Computed redesign of an antibody Fv against the CutA protein

The binder covers a mixed surface on its target, the bacterial divalent-cation tolerance protein CutA: charged and aromatic side chains on neighbouring strands, flanked by loops and the edges of helices. The binder is an antibody Fv, a heavy-chain and a light-chain variable domain. Every structure and outcome below was computed, not measured: a prediction model's view of the interface, rather than a laboratory assay, decided how each edit fared.

Target sequence: MSGEIIVLVTSANGDEASKIAEALVRERLAACVNIISDVESVYRWEGKVARDREMLLVIKTTADRYSELEQRIHKLHSYSTPEVVAIPIQQGSANYLTWLRESVER

Starting design: VH: DVQLQESGPGLVKPSQSLSLTCSVTGYSITSSYYLSWIRQFPGNKLEWMGYIDFDGDTKFNPSLKSRFSITRDTSKNQFFLKLNSVTTEDTATYYCTRQRVKTHYIEFWGQGTSVTVSS VL: DIQLTQTTSSLSASLGDRVTISCRASQDIADYLNWYQQKPDGTVKLLIYYADNLHSGVPSRFTASGSGRDYSLAISNLEQEDIATYFCQQHLSKPYTFGGGTKLEIK

Co-folded model of the target and the binder:
């Protein structure tokens, strides 16, 4: 049951985001990674409200690659507890989804 | 570009207080960073002295106990070291540093300022 | 406090050589180990974070490895600009501590 998913990851800066994106695509863990700059993040850190600017990676892959993808991100990421969350792609164009699946085949 | 620059007196007499300033450019010190002081003794030994966080809370190396404080002025984008009752053992090069709270490494170091404690 | 030991305090090598600098922790630090370079002018820069990740802008001739208590930094094809003192630093627990440094000289 491999479903297409989007995985959302935040990162510290553009160089880190590029390093992660390139590794995931090169290793066929992701078909595509969009990198969105200047994301303002507001979150709790040690009981306080923190604010900083981050990068957002929008990663397209399949559910059966998620575990390997997550492990690879944890290895490359500079955060001790990186944000790595997946959401299912409910619908998409058939040609695009076919390309997505083929791009992450082992 | 992020830059940190230390300033202050290079010579302090024993029993007096040492005060140093770190001026930060390129980023706001109210963003989610730990701003730290690290010193290097003669002979190369490095000592993490402590930090002030984005909310103004501090954490110090127990070895410095009540002698050490860090404060900040967010309007000038500066933070400060104060070390009381100095002895010749406090002779060192003092660095200010910046680390994002989520990371486990120091991203930026200042140039360092040499402080001698001598009569 | 976690102690870090760099048993080699000074190291001489020739241009083009490969050198390895060791760091041993007093306890398992779970890869929370960084490497910093201090140039002769006092400038300090991050090289490696989380045991073996190369920081942005650091030449690929720098590599690192290790786990548990034992870590190493390797420099291949030594260049004149690599003359520096290299420090390991643990980031597992406060107070954060550093190794004693390994000074690299080109003969």
């Amino acid at each position: 049951m491999s479903g297409e998913i989007i995985v959302l990851v935040t990162s510290a800066n553009g160089d880190e985001a590029s390093k992660i994106a390139e590794a995931l695509v090169r290793e066929r863990l992701a078909a595509c990674v969009n990198i969105i700059s200047d994301v303002e993040s507001v979150y709790r850190w040690e009981g306080k409200v923190a604010r900083d600017r981050e990068m957002l990676l929008v990663i397209k892959t399949t559910a059966d690659r998620y575990s390997e993808l997550e492990q690879r991100i944890h290895k490359l990421h500079s955060y001790s507890t990186p944000e790595v969350v997946a959401i299912p792609i409910q619908q998409g164009s058939a040609n695009y989804l076919t390309w997505l699946r083929e791009s992450v085949e082992r | 570009d992020v830059q940190l620059q230390e300033s202050g007196p290079g010579l302090v007499k024993p029993s007096q207080s040492l005060s140093l300033t770190c001026s930060v450019t390129g980023y706001s010190i109210t963003s989610s960073y730990y701003l730290s002081w690290i010193r290097q003794f003669p002979g190369n030994k490095l000592e993490w002295m402590g930090y002030i966080d984005f909310d103004g809370d501090t954490k110090f190396n127990p070895s410095l106990k009540s002698r050490f404080s860090i404060t900040r002025d967010t309007s000038k984008n500066q933070f400060f070291l104060k070390l009381n009752s100095v002895t010749t053992e406090d002779t060192a090069t003092y660095y200010c540093t910046r680390q994002r709270v989520k990371t486990h490494y120091i991203e930026f170091w200042g140039q360092g300022t040499s402080v001698t404690v001598s009569s | 406090d976690i102690q870090l030991t760099q048993t080699t305090s000074s190291l001489s090598a020739s241009l083009g050589d490969r050198v390895t600098i060791s760091c041993r922790a007093s306890q398992d630090i779970a890869d929370y180990l960084n490497w910093y370079q201090q140039k002769p002018d006092g400038t300090v820069k991050l090289l490696i974070y989380y045991a073996d990740n190369l920081h942005s802008g650091v030449p690929s001739r720098f590599t690192a490895s290790g786990s548990g208590r034992d870590y190493s930094l390797a420099i291949s094809n030594l260049e004149q600009e690599d003359i520096a003192t290299y420090f390991c630093q643990q980031h597992l627990s406060k107070p954060y501590t550093f190794g004693g440094g390994t000074k690299l000289e080109i003969k």

Residue numbers run sequentially along each chain as shown, not by an antibody numbering scheme.

In the starting model, the heavy chain lay over the target strands. Its Asp53 and Asp57 formed salt bridges with target Lys48, and Phe54 lay against Lys48 and Ala50. The third heavy-chain loop reached target Ala12, Tyr43, Trp45, Asp52, Glu54 and the Ser78 to Ser80 stretch. The light chain sat near target Asp15, Lys75, Leu76 and Ser78. This design was the first template.

Round 1. The edit was heavy-chain Tyr105→Phe + light-chain Tyr49→His. Both tyrosines lay against target Ser78, and the light-chain one also hydrogen-bonded through its side chain to the backbone of target Leu76. Here the paired edit was predicted to raise binding, and it became the template. Phe105 and His49 both stayed against Ser78, while the bond to Leu76 disappeared. The contacts showed a loss and no new partner, so they did not explain the gain, and neither change could be credited alone.

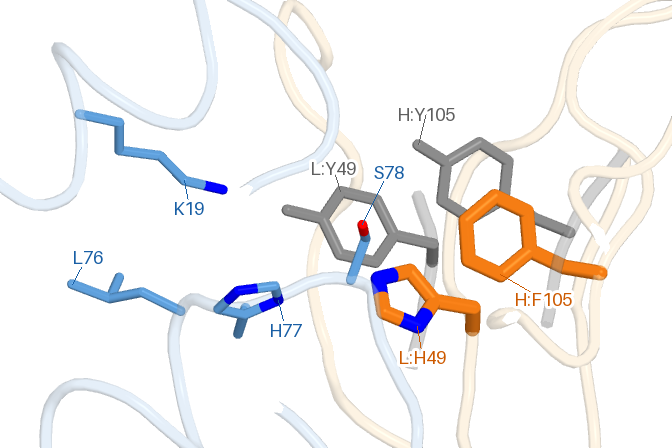
Close-up of heavy-chain Tyr105→Phe and light-chain Tyr49→His near target Lys19, Leu76, His77 and Ser78, with old side chains gray, new ones orange and target residues blue. Only one of the repeated predictions is pictured each time, with dashes for its possible hydrogen bonds; the discussion ignores those that don't recur across predictions.

Round 2. The edit was heavy-chain Lys102→Leu, in the third loop. Lys102 touched target Tyr43 and Tyr79, made a salt bridge with target Glu54, and paired backbone to backbone with target Ser80. With Lys102→Leu, predicted binding weakened, and the template stayed as it was. Leu102 kept both tyrosines and the Ser80 pairing, and also met target Trp45. What it lacked was a charge for Glu54, the likely reason for the drop.

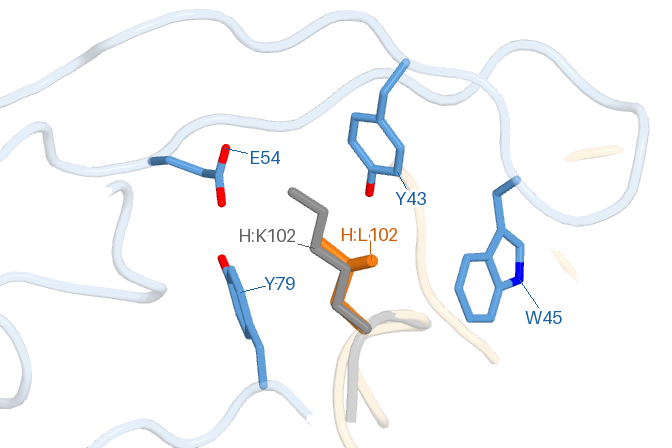
Close-up of heavy-chain Lys102→Leu with target Tyr43, Trp45, Glu54 and Tyr79.

Round 3. The edit was heavy-chain Ser32→Ala, in the first loop. The serine side chain hydrogen-bonded to target Tyr43 and to the backbone of target Arg51; the residue also paired with Arg51 through its own backbone and lay against target Asp52. Ser32→Ala left the binder a stronger one by prediction, and it was carried forward. Ala32 kept the backbone pairing and the Asp52 contact but gave up the side-chain bonds. Those bonds may have been worth little here, though the contacts alone did not account for the improvement.

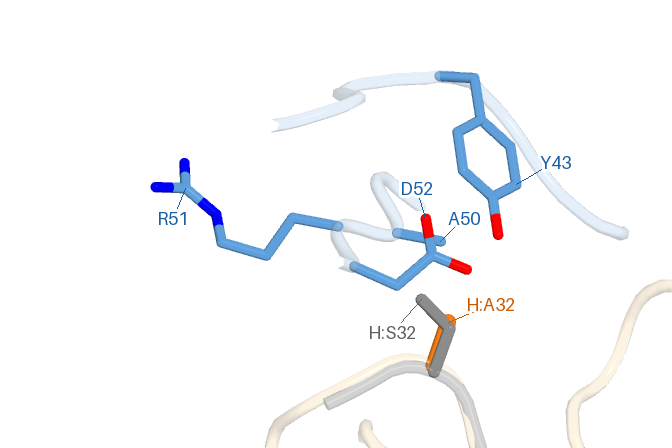
Close-up of heavy-chain Ser32→Ala with target Tyr43, Ala50, Arg51 and Asp52.

Round 4. The edit was heavy-chain Arg100→His + heavy-chain Thr103→Gln + light-chain His49→Tyr. Arg100 made a salt bridge with target Asp52, hydrogen-bonded to the backbones of target Ala12 and Arg53, and lay against Ala12 and Tyr79. Thr103 touched target Ser78 and Tyr79; light-chain His49 touched Ser78. Here the triple edit was predicted to lower binding, so the template was kept. His100 held a hydrogen bond to Asp52 and contact with Tyr79, but not the rest. Gln103 added a hydrogen bond to Ser78, and Tyr49 regained its bond to the Leu76 backbone. The losses around position 100 may have outweighed those additions, but the three changes were not separated.

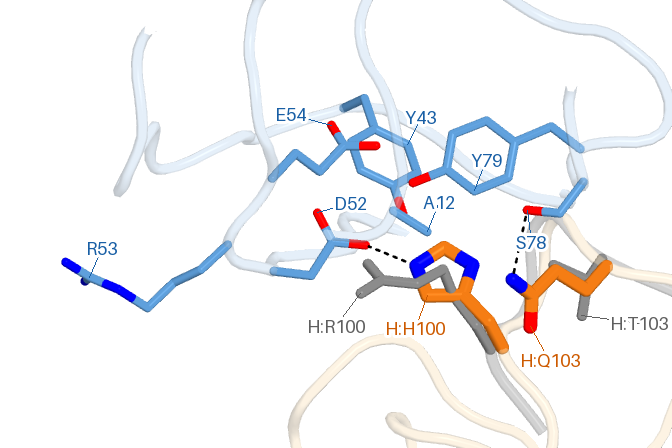
Close-up of heavy-chain Arg100→His and Thr103→Gln with target Ala12, Tyr43, Asp52, Arg53, Glu54, Ser78 and Tyr79.

Round 5. The edit was heavy-chain Arg100→His alone, replacing the same salt bridge to target Asp52 and the same bonds to the backbones of Ala12 and Arg53. With Arg100→His, binding was again predicted to weaken, and the template did not change. His100 kept only a hydrogen bond to Asp52 and contact with Tyr79, although the backbone of heavy-chain Lys102 gained a bond to target Ser80. Histidine is shorter than arginine and less reliably charged, which probably explains the drop.

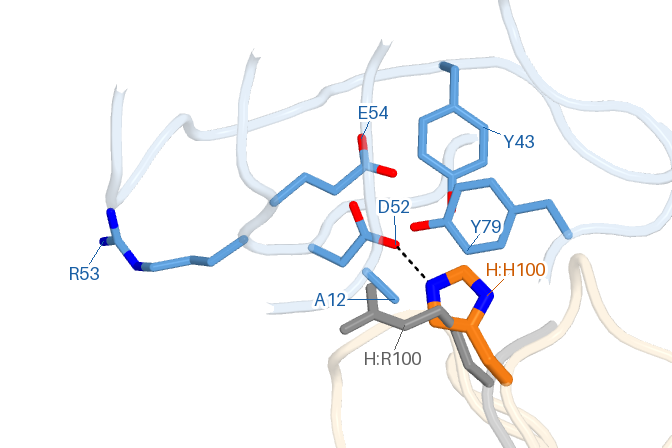
Close-up of heavy-chain Arg100→His with target Ala12, Tyr43, Asp52, Arg53, Glu54 and Tyr79.

Round 6. The edit was heavy-chain Asp57→Lys + heavy-chain Lys102→Phe + light-chain Asn53→Val. Asp57 made a salt bridge with target Lys48, Lys102 made one with target Glu54, and Asn53 only grazed target Lys75 and His77. The triple edit left a far weaker binder, as modelled, and was dropped. None of the new side chains was placed reliably enough to read its contacts. Two salt-bridge partners had been removed, one replaced by a lysine where the target already offers Lys48, so charge is a plausible cause; the share of each change is unknown.

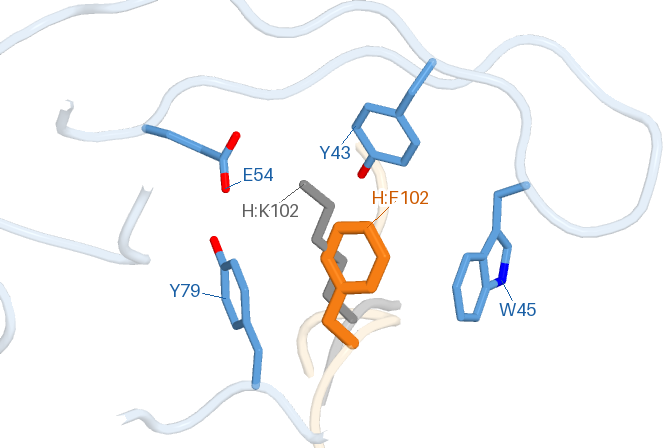
Close-up of heavy-chain Lys102→Phe with target Tyr43, Trp45, Glu54 and Tyr79.

Round 7. The edit was heavy-chain Tyr34→Trp + heavy-chain Asp57→Glu + light-chain Ser56→Asp. Tyr34 hydrogen-bonded to target Trp45 and Glu46, Asp57 bridged to target Lys48, and Ser56 lay loosely near target Asp15, Glu16 and Lys19. Here the combination was predicted to lower binding greatly, and the template stood. Trp34 found no stable partner, while Glu57 kept its bridge to Lys48. Asp56 gained a salt bridge with Lys19 but sat close to the like-charged Glu16. Heavy-chain Phe54 also lost contact with Trp45, and the light-chain Leu54 backbone lost its bond to Lys19. The missing Tyr34 bonds may have contributed, but the edits were not tested singly.

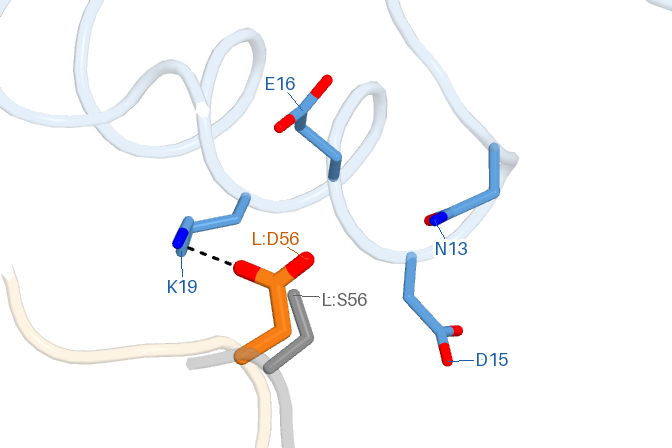
Close-up of light-chain Ser56→Asp with target Asn13, Asp15, Glu16 and Lys19.

Round 8. The edit was heavy-chain Tyr34→Lys + heavy-chain Arg100→Tyr + heavy-chain Thr103→Met. The old residues bonded to target Trp45 and Glu46, bridged to target Asp52, and touched target Ser78 and Tyr79, respectively. With this combination, predicted binding weakened greatly, and the template was retained. Lys34 made a salt bridge with Glu46, Tyr100 a hydrogen bond to Asp52, and Met103 kept both of its neighbours. Heavy-chain Phe54 lost Trp45. An uncharged Tyr100 cannot replace arginine's salt bridge, a likely part of the loss, though not separable from the rest.

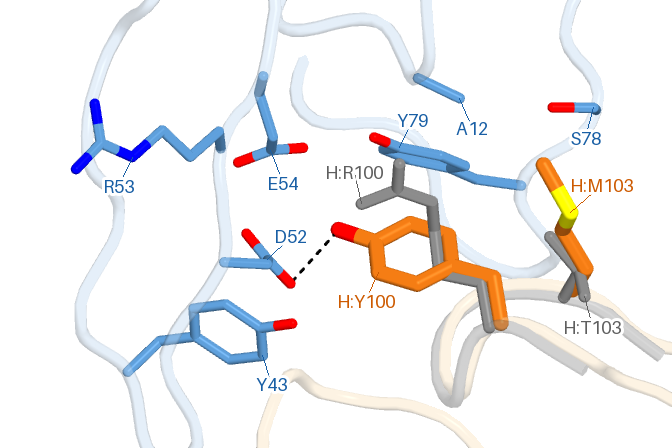
Close-up of heavy-chain Arg100→Tyr and Thr103→Met with target Ala12, Tyr43, Asp52, Arg53, Glu54, Ser78 and Tyr79.

Round 9. The edit was heavy-chain Lys102→Ile + heavy-chain Phe105→Pro + light-chain Asn53→Trp. Lys102 bridged to target Glu54 and touched Tyr43 and Tyr79, Phe105 lay against target Ser78, and Asn53 had only slight contact with Lys75 and His77. The triple edit left a far weaker binder in the prediction, and the template was unchanged. The model gave no trustworthy positions for the new side chains. Isoleucine cannot supply the charge that met Glu54, one possible factor among three.

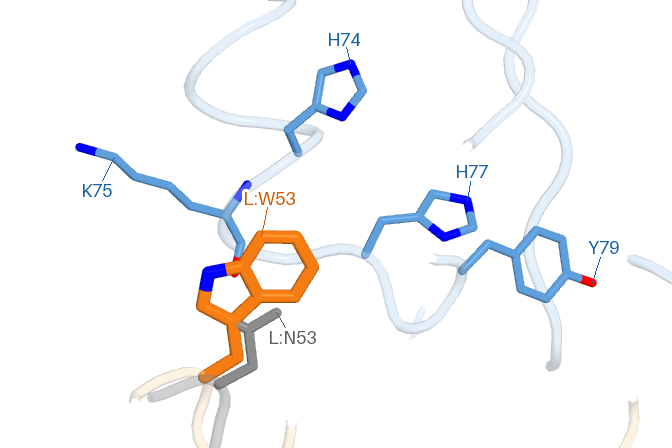
Close-up of light-chain Asn53→Trp, the variant laid onto the earlier design's pose, with target His74, Lys75, His77 and Tyr79.

Round 10. The edit was heavy-chain Ala32→Gln + heavy-chain Lys102→Thr + light-chain Leu54→Gln. Ala32 paired with the backbone of target Arg51 and lay against Asp52, Lys102 bridged to target Glu54, and the backbone of Leu54 bonded to target Lys19. Here the triple edit was predicted to lower binding by a wide margin, and it was set aside. The new contacts could not be read with confidence. Loss of the lysine charge may again have mattered, but no single change could be blamed.

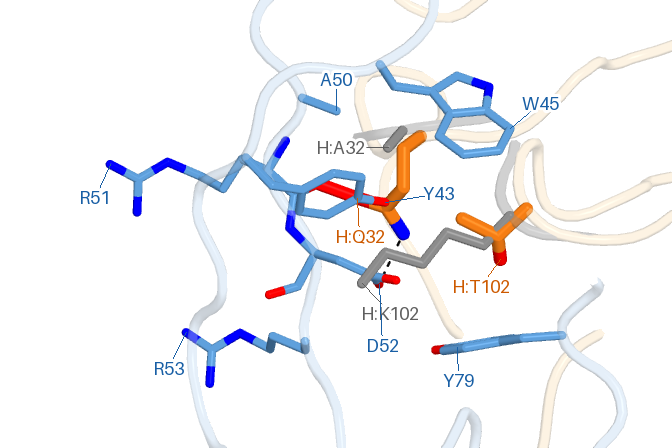
Close-up of heavy-chain Ala32→Gln and Lys102→Thr with target Tyr43, Trp45, Ala50, Arg51, Asp52, Arg53 and Tyr79.

Round 11. The edit was heavy-chain Thr103→Gly alone. Thr103 lay against target Ser78 and Tyr79. With Thr103→Gly, binding was predicted to weaken greatly, and the template remained. Gly103 kept only a faint touch on Ser78 and none on Tyr79. Glycine has no side chain to fill that space, the likely reason.

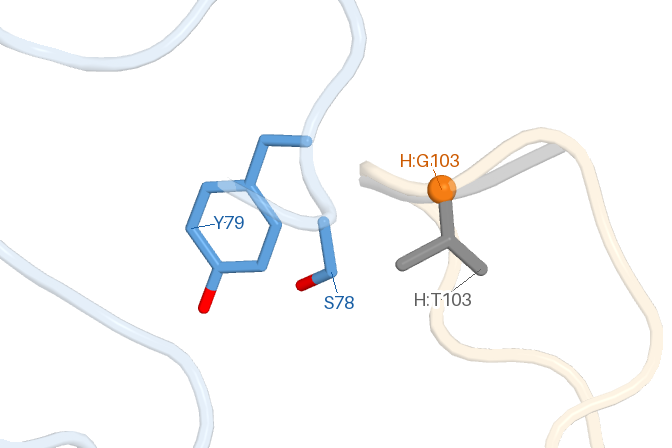
Close-up of heavy-chain Thr103→Gly with target Ser78 and Tyr79.

Round 12. The edit was heavy-chain Arg100→Leu + heavy-chain Val101→Asp + light-chain Ser56→Asn. Arg100 bridged to target Asp52, Val101 lay against target Trp45, and Ser56 sat loosely near Asp15, Glu16 and Lys19. The triple edit left a far weaker binder, by prediction, and was not kept. The new side chains had no dependable placement. Removing arginine's charge and putting an acid in place of a greasy valine could both have hurt, but they were not tested apart.

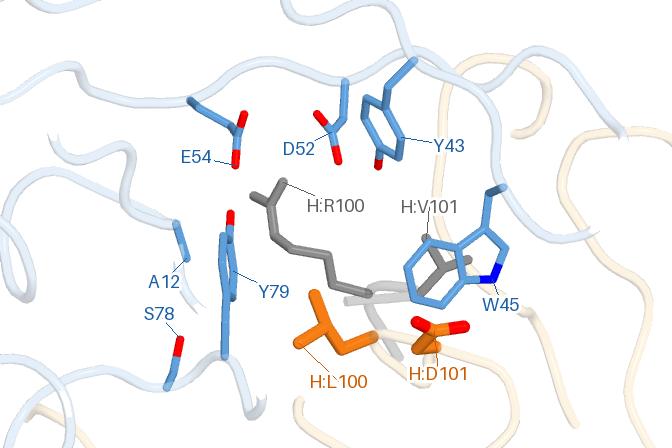
Close-up of heavy-chain Arg100→Leu and Val101→Asp, the variant laid onto the earlier design's pose, with target Ala12, Tyr43, Trp45, Asp52, Glu54, Ser78 and Tyr79.

Round 13. The edit was heavy-chain Ser31→Arg + heavy-chain Thr103→Gln + light-chain His49→Tyr. Ser31 only brushed target Arg51, Thr103 touched target Ser78 and Tyr79, and His49 touched Ser78. Here the triple edit was predicted to raise binding, and it became the new template. Arg31 made a salt bridge with target Glu40, despite sitting near the like-charged Arg51 and Arg53. Gln103 kept its neighbours and added a hydrogen bond to Ser78, which Tyr49 still touched. Light-chain Tyr50 also gained contact with Ser78 and a bond to its backbone, while the Leu54 backbone lost Lys19 and heavy-chain Asp53 came near the like-charged Glu46. The new polar and charged partners plausibly helped, with credit shared.

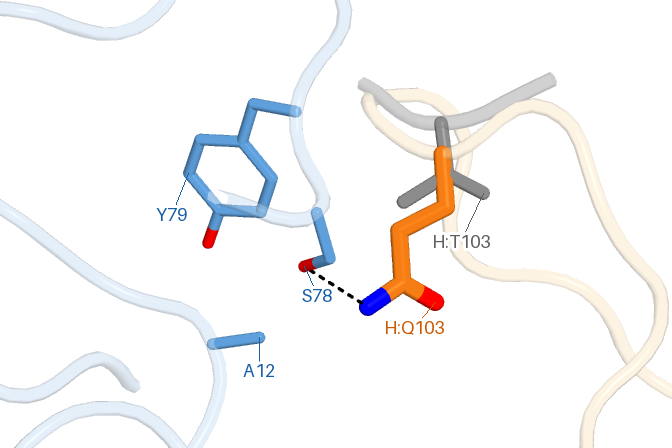
Close-up of heavy-chain Thr103→Gln with target Ala12, Ser78 and Tyr79.

Round 14. The edit was heavy-chain Arg100→His, now on the new template. Arg100 still bridged to target Asp52, bonded to the backbones of Ala12 and Arg53, and touched Ala12 and Tyr79. With Arg100→His, predicted binding weakened, and the template was kept. His100 had a hydrogen bond to Asp52 and contact with Asp52 and Tyr79. As before, the loss of arginine's reach and firm charge was the likely cause.

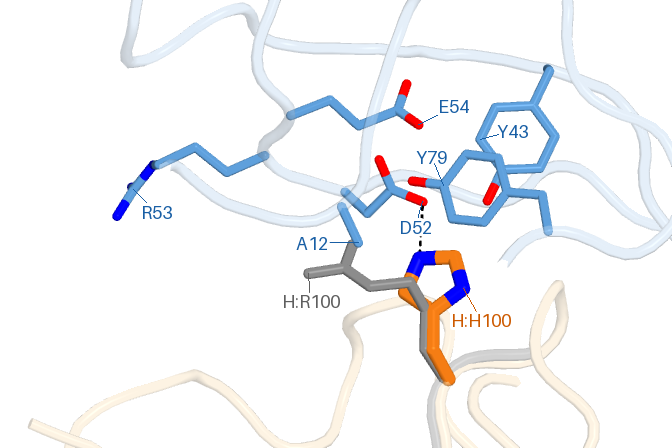
Close-up of heavy-chain Arg100→His with target Ala12, Tyr43, Asp52, Arg53, Glu54 and Tyr79.

Round 15. The edit was light-chain His55→Gln, at a residue with no lasting target contact. His55→Gln left an equally good binder, as predicted, and the template was not replaced. Gln55 found no stable partner either, which fits the absence of any clear effect.

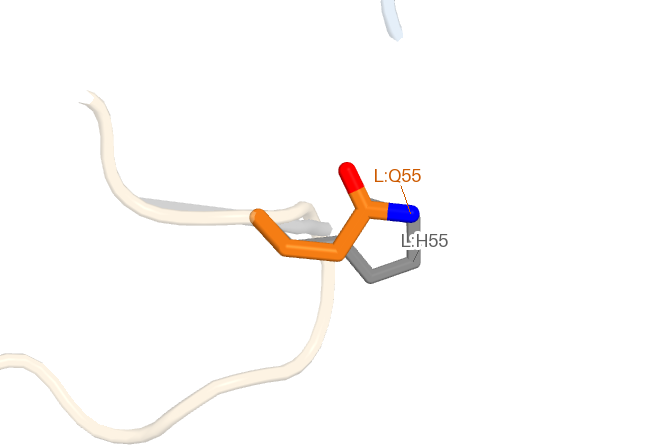
Close-up of light-chain His55→Gln, where no target residue is close enough to be drawn.

The best design overall was therefore the template set in round 13. It differed from the start by heavy-chain Ser31→Arg, Ser32→Ala, Thr103→Gln and Tyr105→Phe; light-chain position 49 had returned to tyrosine. Its predicted binding was far better than the start's, with moderate confidence in the modelled interface.

Final design: VH: DVQLQESGPGLVKPSQSLSLTCSVTGYSITRAYYLSWIRQFPGNKLEWMGYIDFDGDTKFNPSLKSRFSITRDTSKNQFFLKLNSVTTEDTATYYCTRQRVKQHFIEFWGQGTSVTVSS VL: DIQLTQTTSSLSASLGDRVTISCRASQDIADYLNWYQQKPDGTVKLLIYYADNLHSGVPSRFTASGSGRDYSLAISNLEQEDIATYFCQQHLSKPYTFGGGTKLEIK

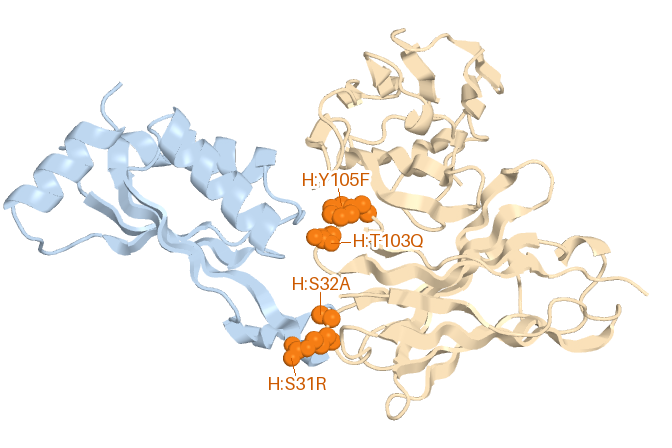
The whole final complex, with the target pale blue, the binder pale orange and the side chains that differ from the start shown as orange spheres.

What the predictions favored was a heavy chain that matches the target's charges. Position 100 wanted arginine for target Asp52: histidine alone was weaker on two templates, and tyrosine and leucine appeared only in losing groups. Position 102 wanted lysine for target Glu54: leucine alone was weaker, and phenylalanine, isoleucine and threonine all came in groups that fared far worse. An acid at position 57 suited target Lys48, though its replacements were never tested alone.

Position 103 needed a real side chain against target Ser78 and Tyr79. Glycine was clearly poor; glutamine was in the final design, but had also been in a losing group with Arg100→His. Small alanine was favored at position 32. Arginine at 31, facing target Glu40, and phenylalanine at 105, against Ser78, came in with winning groups, so their own worth is uncertain. Tyrosine at 34 and valine at 101 were best left alone on present evidence, since their replacements appeared only in losing groups.

On the light chain, position 55 looked free to vary, while 49, 53, 54 and 56 were never isolated. The main things to avoid were removing the charges that meet Asp52 and Glu54, and emptying the space at 103.